# Minibinder variants against YjbR

The binder covers a largely helical surface of YjbR, a protein from Actinomycetes, where a patch of alanine, leucine and proline lies among mostly acidic side chains. The binder itself is a helical miniprotein of 94 residues.

Target sequence: MITADDVRRVAMALPRTEEKIVRDRVTFRVGRIVYIGISPDETSMGFAFPKEERPALIAAEPEKFHMPRPSDERYNWVRVWLGAIDETEMRELVEDAWRMVVPKRLHSLPGRHATP

Starting binder sequence: MKKLKKLFSRVEKYSKKRLERLKKMRDELKNAKSYEEFKINLMKLVTHFVRYLYSKGQKEEVFKIIDMMLEEFKNDKELYEFFKLLKKIYESSQ

The predicted pose of the binder on its target:
């Protein structure tokens, strides 16, 4: 089972990542841009993901992926049940989310990140 | 600088892992025991494969695969609507 500690180990190994606790949620960010957020009960992980691709992801694997809160639907953000993934998939999701927020040809993502 | 080398090494490592997951999805599709399981595994494989191809700049191949699926499954309403959704997503991304 993937835990918040497993996610922390992967995220904290990525350049420029900082951990911040917001309203009992563990989050990981680059600068002010959050790219991972773990639910307070640690069952679900939000991650940066293109919102246009989100409907297909959820339709293909509804047992793994789910919509963020309604207030977060406008952001490039989606959630996954931590109990439904293994370490290999968790690393892919975290690394891909981090790539959306790091420099070079990337500026900050066009919207705000999901709230806790 | 030095962090760049670490970044490239990690990217290379995870790219290999993603290909391994695509191979697993292909095998799951190949080994499906029912038409319903086949449909679920097909949607899963195609979604992840075209996302991978798109990330590699293979836009023409993405549409080629989706169009093949639309033609092959034109008589299955659920699959047809799913692949129409997938096509619309990538058409909007151009």
């Amino acid at each position: 089972m993937i835990t918040a500690d497993d996610v922390r180990r992967v995220a904290m190994a990525l350049p420029r990542t900082e951990e911040k606790i917001v309203r009992d949620r563990v989050t990981f960010r680059v600068g002010r841009i959050v790219y991972i957020g773990i639910s307070p009960d640690e069952t679900s992980m939000g991650f940066a993901f293109p919102k246009e691709e989100r409907p297909a992801l959820i339709a293909a694997e509804p047992e793994k992926f789910h919509m963020p809160r309604p207030s977060d639907e406008r952001y490039n953000w989606v959630r996954v049940w931590l109990g439904a993934i293994d370490e290999t998939e968790m690393r892919e999701l975290v690394e891909d989310a981090w790539r959306m927020v790091v420099p070079k040809r990337l500026h900050s993502l066009p919207g705000r990140h999901a709230t806790p | 600088m030095k962090k760049l080398k670490k970044l490239f090494s990690r990217v290379e490592k995870y790219s290999k892992k993603r290909l391994e997951r695509l191979k697993k999805m292909r095998d799951e599709l190949k080994n499906a025991k029912s038409y319903e399981e086949f449909k679920i595994n097909l949607m899963k494989l195609v979604t992840h494969f075209v996302r991978y191809l798109y990330s590699k700049g293979q836009k023409e191949e993405v549409f080629k695969i989706i169009d093949m699926m639309l033609e092959e499954f034109k008589n299955d309403k659920e699959l047809y609507e799913f692949f129409k959704l997938l096509k619309k997503i990538y058409e909007s991304s151009q």

All structures and binding effects here are model predictions, and experiments might show something different. Each variant is made from the best design so far, called the current lead, and compared with it. The starting binder is the first lead, and mutations are always in the binder.

## Arg18Lys

Arg18, in helix 2, rests against the target's Glu92 and forms salt bridges with it and Asp96. With lysine here, predicted binding is about the same, and the lead stays. The pose shifts, and Lys18 still touches Glu92 but bridges only to Asp96. Either positive side chain seems to suit this acidic spot.

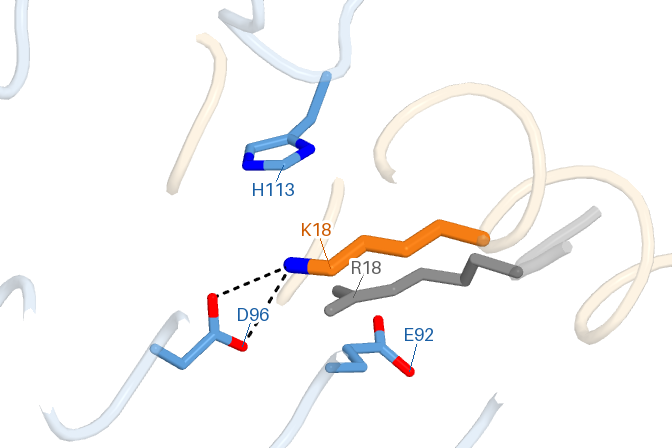
Arg18Lys beside target Glu92, Asp96 and His113, with the old side chain gray, the new one orange and target residues blue. In every panel, a dashed line is a polar contact in that particular model; the description keeps to bonds found in a majority of the models.

## Val11Lys + Tyr14Phe

Val11, in helix 1, grazes the target's Arg99, while Tyr14, in the following loop, lies against Arg91 and Glu95. The variant comes out behind in the prediction and is dropped. The model cannot place it reliably, so its contacts are unknown. Repulsion between Lys11 and target Arg99 is plausible, though losing the tyrosine hydroxyl may also matter.

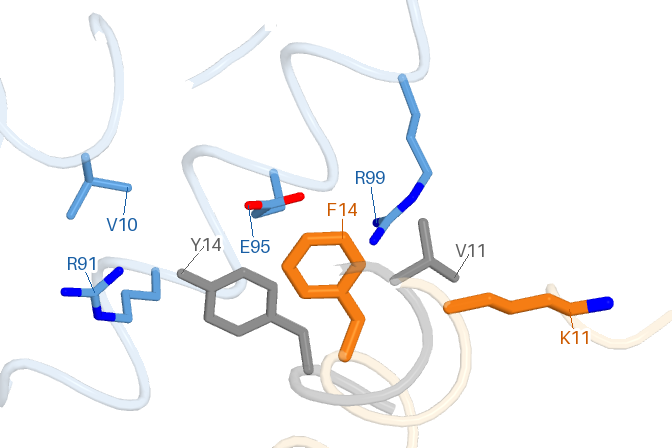
Val11Lys + Tyr14Phe laid onto the lead's pose, near target Val10, Arg91, Glu95 and Arg99.

## Arg51Ile + Leu86Tyr

Arg51, in helix 3, contacts the target's Phe49 and pairs with Glu53 and Asp96. Leu86, in helix 5, just reaches target Ala56. By the model, this variant is far less likely to bind, and it is set aside. No dependable pose emerges. Isoleucine cannot replace arginine's salt bridges, a likely cost, but the bulkier tyrosine could contribute too.

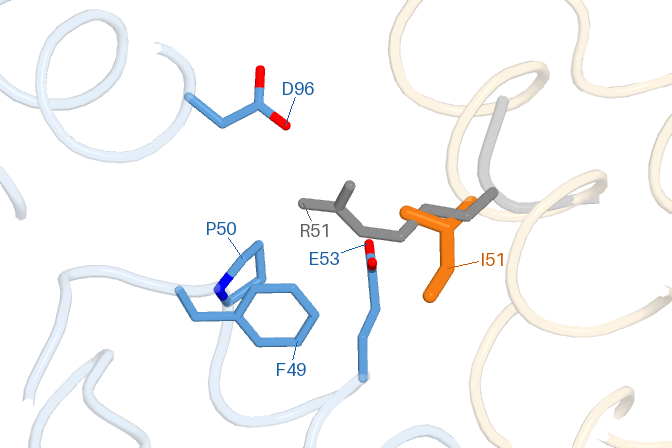
Arg51Ile laid onto the lead's pose, with target Phe49, Pro50, Glu53 and Asp96.

## Arg10Ile + Phe82Asp

Arg10, in helix 1, sits near another positive charge, the target's Arg91. Phe82, in helix 5, covers target Ala56, Ala59 and Ala60. The pair is predicted to weaken binding and is not kept. The binder's placement is uncertain. Putting a carboxylate against nonpolar alanines is probably unfavorable, although its effect cannot be separated from that of Arg10Ile.

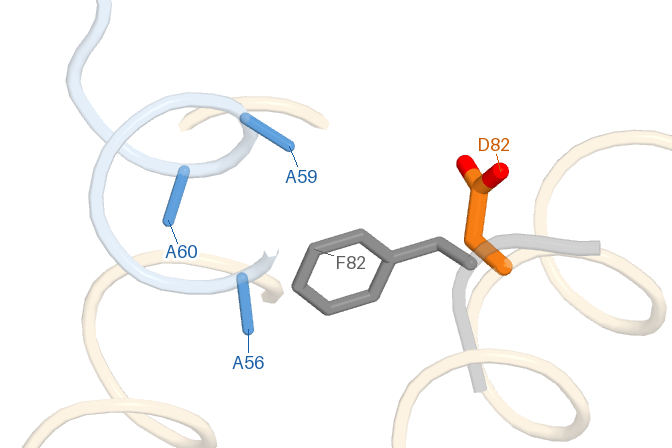
Phe82Asp laid onto the lead's pose, facing target Ala56, Ala59 and Ala60.

## Thr47Phe

Thr47, in helix 3, makes only glancing contact with the target's Ala56 and Ala60. Phenylalanine brings a large predicted gain, and this variant becomes the current lead. The ring settles against target Ala56 and Leu57, probably burying nonpolar surface that the small, polar threonine leaves uncovered. That apparently outweighs losing the contact of Tyr14 with target Arg91 and the bridge from Arg51 to target Asp96.

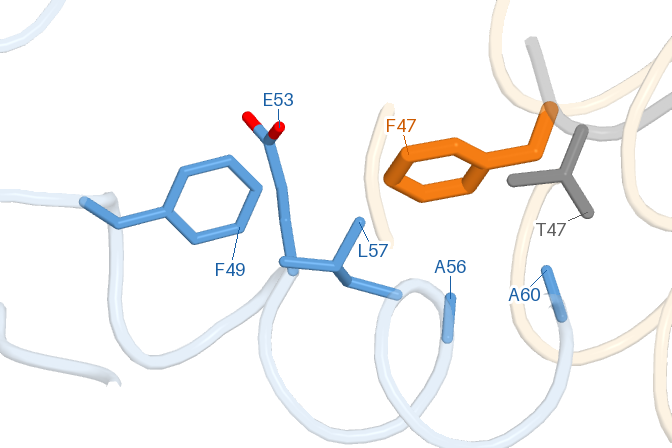
Thr47Phe among target Phe49, Glu53, Ala56, Leu57 and Ala60.

## Arg10Lys + Arg51Tyr

In the current lead, Arg10 pairs with the target's Glu95, while Arg51 touches target Phe49 and bridges to Glu53. Predicted binding is weaker with these mutations, so both arginines stay. Lys10 only brushes target Pro110, and Tyr51 lies against Phe49 and Glu53 without a charge to offer. Either lost salt bridge could explain the result.

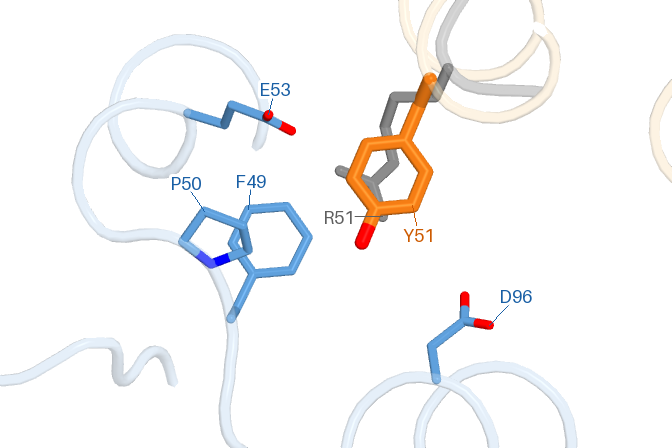
Arg51Tyr beside target Phe49, Pro50, Glu53 and Asp96.

## Tyr14Asp + Ile89Tyr

Tyr14 now hydrogen bonds to the target's Asp96 and leans on Arg99. Ile89, in helix 5, meets target Glu52 and Glu53. The result is a predicted loss, leaving the lead unchanged. Tyr89 adds contact with target Pro50, and both it and binder Tyr90 hydrogen bond to Glu53. However, Asp14 sits near target Glu95, and binder Met43 leaves target Ala60. Repulsion and lost packing may outweigh the new bonds.

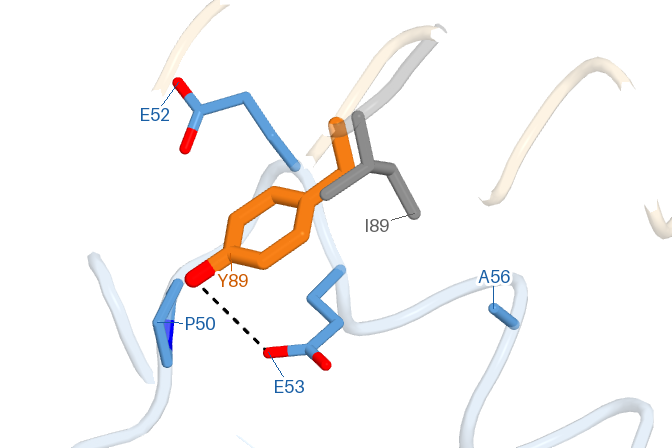
Ile89Tyr with target Pro50, Glu52, Glu53 and Ala56.

## Lys16Asp + Ile40Arg

Lys16, in a loop, has no lasting contact with the target, and Ile40, in helix 3, skims target Ala60. The variant comes out ahead in the prediction, and both mutations are carried forward. Asp16 stays clear of the target, and Arg40 only grazes Ala59 and Ala60. Elsewhere, Met43 gains contact with target Ala59, Lys17 moves away from target Arg91, and Arg18 loses its bridge to target Glu92. The contacts offer no clear explanation, so the benefit may be indirect.

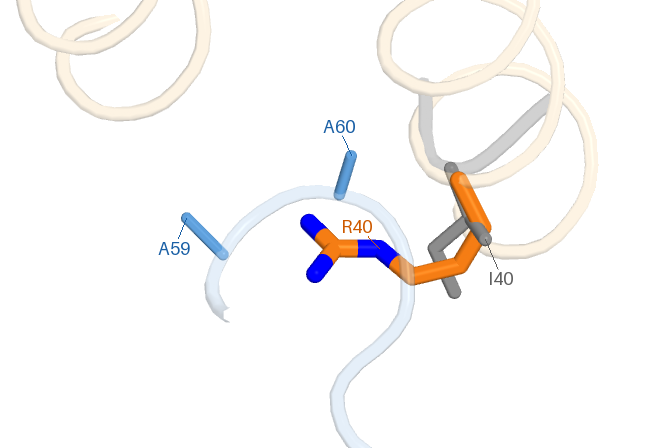
Ile40Arg near target Ala59 and Ala60.

## Met43Tyr + Lys44Asp

In helix 3, Met43 covers the target's Ala59 and Ala60, and Lys44 forms a salt bridge with target Glu61, close to Lys64. Predicted binding is far weaker, and the variant is discarded. The model finds no convincing arrangement for the complex. Aspartate may repel Glu61, and a rigid ring may fit the alanines less well than flexible methionine.

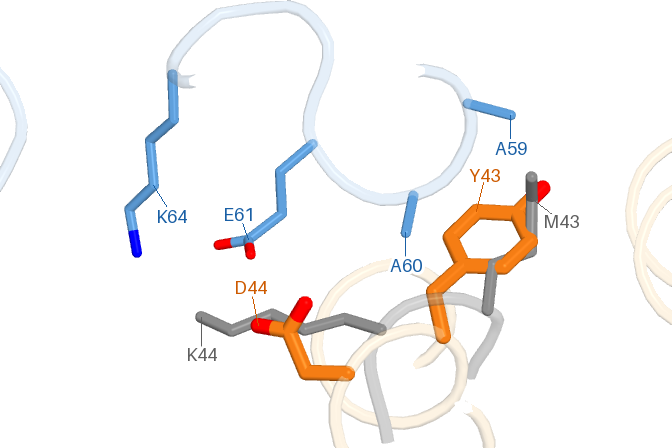
Met43Tyr + Lys44Asp with target Ala59, Ala60, Glu61 and Lys64.

## Arg40His + Phe47Tyr

Arg40 lightly touches the target's Ala59 and Ala60, while Phe47 sits on Ala56 and Leu57. This pair produces a large predicted loss, so the lead holds. His40 meets target Pro62. Tyr47 keeps the ring's contacts, reaches target Ala60 and hydrogen bonds to Glu53, but Met43 loses target Ala59 and Ala60, and Arg21 loses target Thr88. Accommodating the hydroxyl may disturb nearby packing, though His40 could share responsibility.

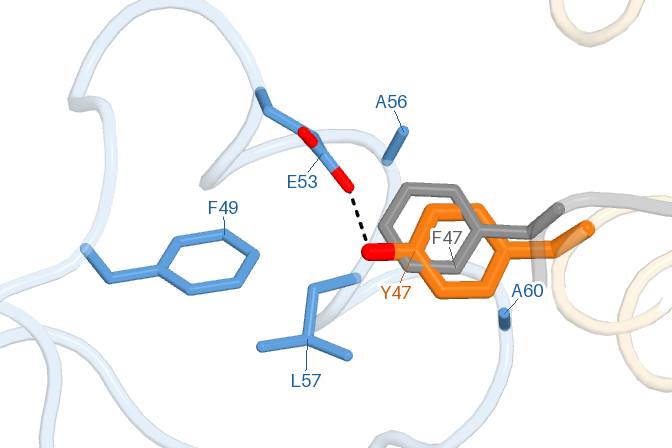
Phe47Tyr among target Phe49, Glu53, Ala56, Leu57 and Ala60.

## Leu86Lys

Leu86 has only marginal contact with the target's Ala56. Lysine makes the design far less likely to bind, by the model, and leucine is retained. Lys86 gains a salt bridge to target Glu53, and Phe47 reaches target Phe49. Yet Phe82 loses target Ala59, and Leu85 loses target Pro55. Leucine may help seat helix 5, a role that a new charge pair would not replace.

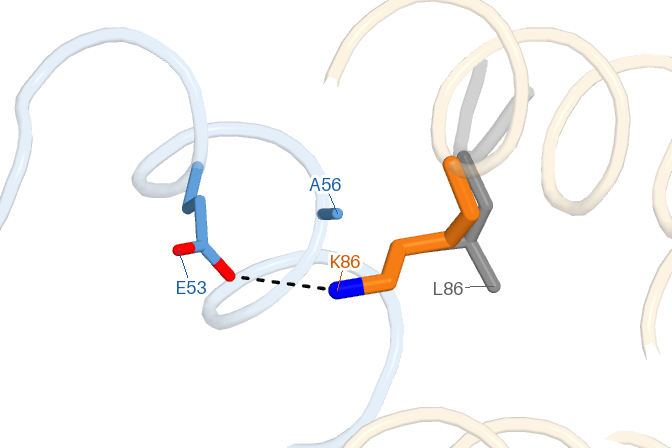
Leu86Lys beside target Glu53 and Ala56.

## Lys44Glu + His48Tyr

Both helix 3 residues engage the target's Glu61, Lys44 through a salt bridge and His48 through a hydrogen bond. The variant falls behind in the prediction and is not adopted. Tyr48 preserves the hydrogen bond and touches target Leu57, but Glu44 sets a negative charge against Glu61. That repulsion is a likely cause, perhaps alongside Arg21's lost packing against target Thr88 and Glu89.

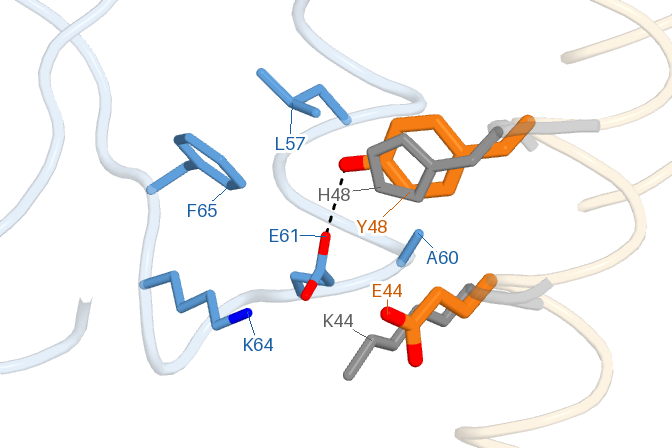
Lys44Glu + His48Tyr near target Leu57, Ala60, Glu61, Lys64 and Phe65.

## Phe47Leu

Phe47 rests on the target's Ala56 and Leu57. Leucine leaves predicted binding essentially unchanged, and the lead keeps phenylalanine. Leu47 covers the same residues, while Arg18 regains its bridge to target Glu92 and Tyr90 meets target Glu53. This suggests that the position needs nonpolar bulk, with or without an aromatic ring.

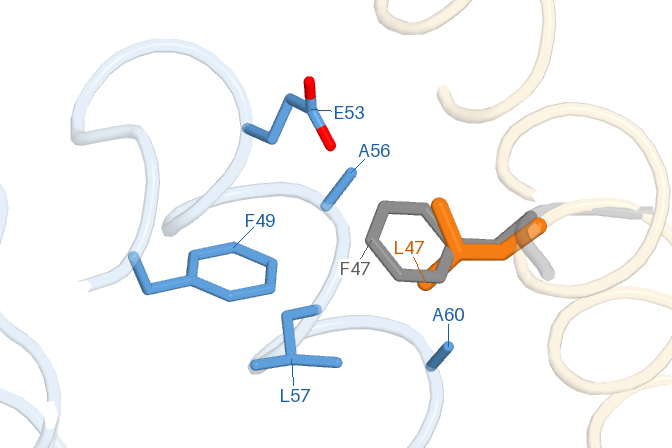
Phe47Leu among target Phe49, Glu53, Ala56, Leu57 and Ala60.

## Arg10Glu + Ser93Lys

Neither Arg10 nor Ser93, near the end of helix 5, holds a steady target contact in the current lead. Together the mutations are predicted to strengthen binding, and the variant takes the lead. Lys93 lies against target Glu53 and forms a salt bridge with it, while Glu10 finds no regular partner. The bridge is the simplest explanation, though a longer-range effect of the charge reversal remains possible.

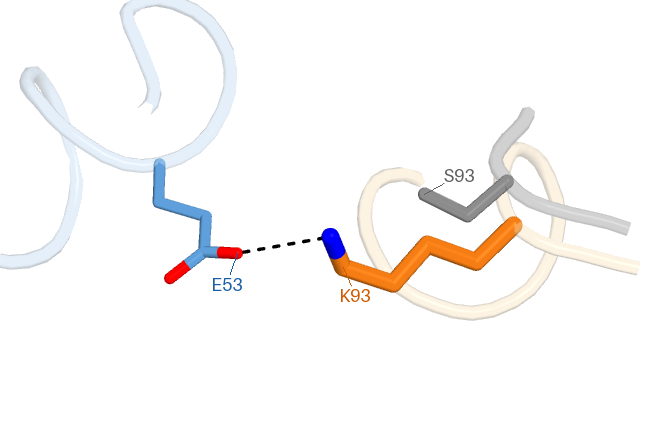
Ser93Lys beside target Glu53.

## Lys17Arg + Arg18Lys

In helix 2, Lys17 lies near the target's Arg91, while Arg18 touches target Glu92 and bridges to Asp96, close to Arg99. The swap comes out about level in the prediction and is not carried forward. Arg17 adds a bridge to target Glu95, and Lys18 keeps the old contacts while adding a backbone hydrogen bond with Glu92. Arg51 loses its bridge to target Asp96, so the changes may cancel.

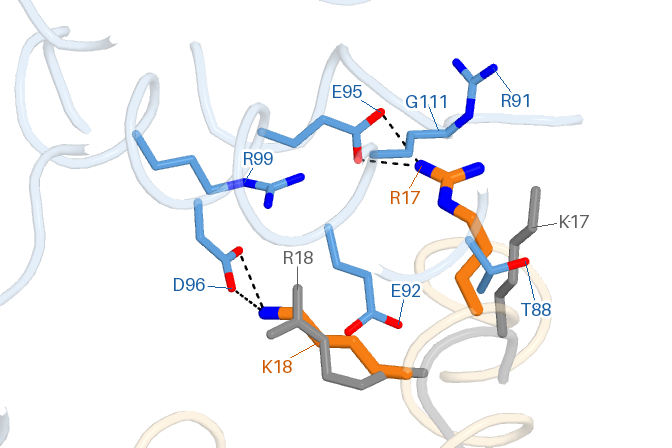
Lys17Arg + Arg18Lys with target Arg91, Glu92, Glu95, Asp96 and Arg99.

## Tyr14Ala + Phe82Tyr

Tyr14 has no persistent target contact in the current lead, and Phe82 spans the target's Ala56, Ala59 and Ala60. By the model, the variant is about as likely to bind, so the lead stands. Ala14 also stays off the target. Tyr82 covers Ala56 and Ala59 and hydrogen bonds to the backbone of Ala56. Keeping the ring probably preserves the packing that matters.

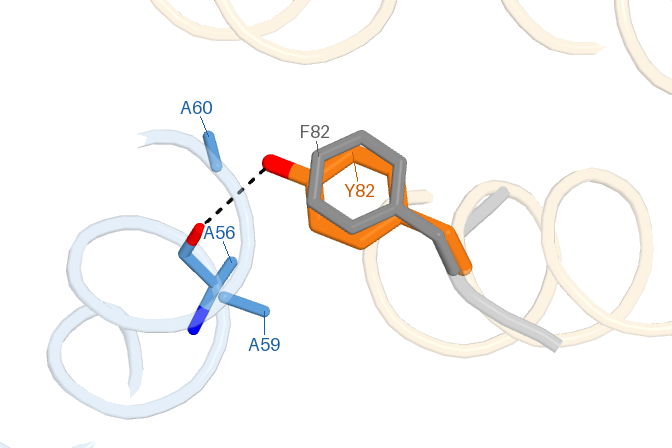
Phe82Tyr facing target Ala56, Ala59 and Ala60.

## Arg10Glu + Lys16Asp + Ile40Arg + Thr47Phe + Ser93Lys

The best design overall carries these mutations. Its predicted binding is far stronger than the starting binder's, and its interface is modelled with confidence.

Final binder sequence: MKKLKKLFSEVEKYSDKRLERLKKMRDELKNAKSYEEFKRNLMKLVFHFVRYLYSKGQKEEVFKIIDMMLEEFKNDKELYEFFKLLKKIYESKQ

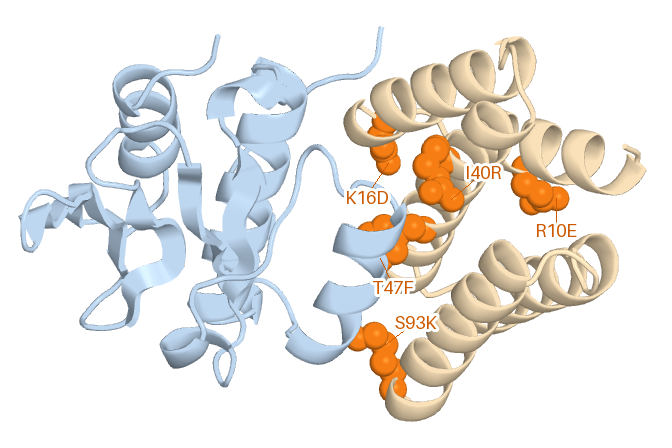
The final complex, with the target pale blue, the binder pale orange and side chains that differ from the start as orange spheres.

## What YjbR wants from a binder

The predictions favor nonpolar cover for the target's Pro55, Ala56, Leu57, Ala59 and Ala60. The clearest evidence is at binder position 47, where phenylalanine or leucine serves. Met43, Leu85 and an aromatic ring at 82 complete the cover, apparently supported by Leu86, with Ile89 alongside.

Around this patch, the predictions favor partners for the target's acids: arginine or lysine at 18 for Glu92 and Asp96, Arg21 for Glu89 and Glu92, Lys44 and His48 for Glu61, Arg51 for Glu53 and Asp96, and Lys93 for Glu53.

They argue against lysine at binder position 86. Less certainly, because these mutations come in pairs, they also disfavor acids at 44 or 82, tyrosine at 43 or 47, and an uncharged residue at 51. In the model, an added hydrogen bond or salt bridge tends to be a poor trade when neighboring residues lose their hold on the nonpolar patch.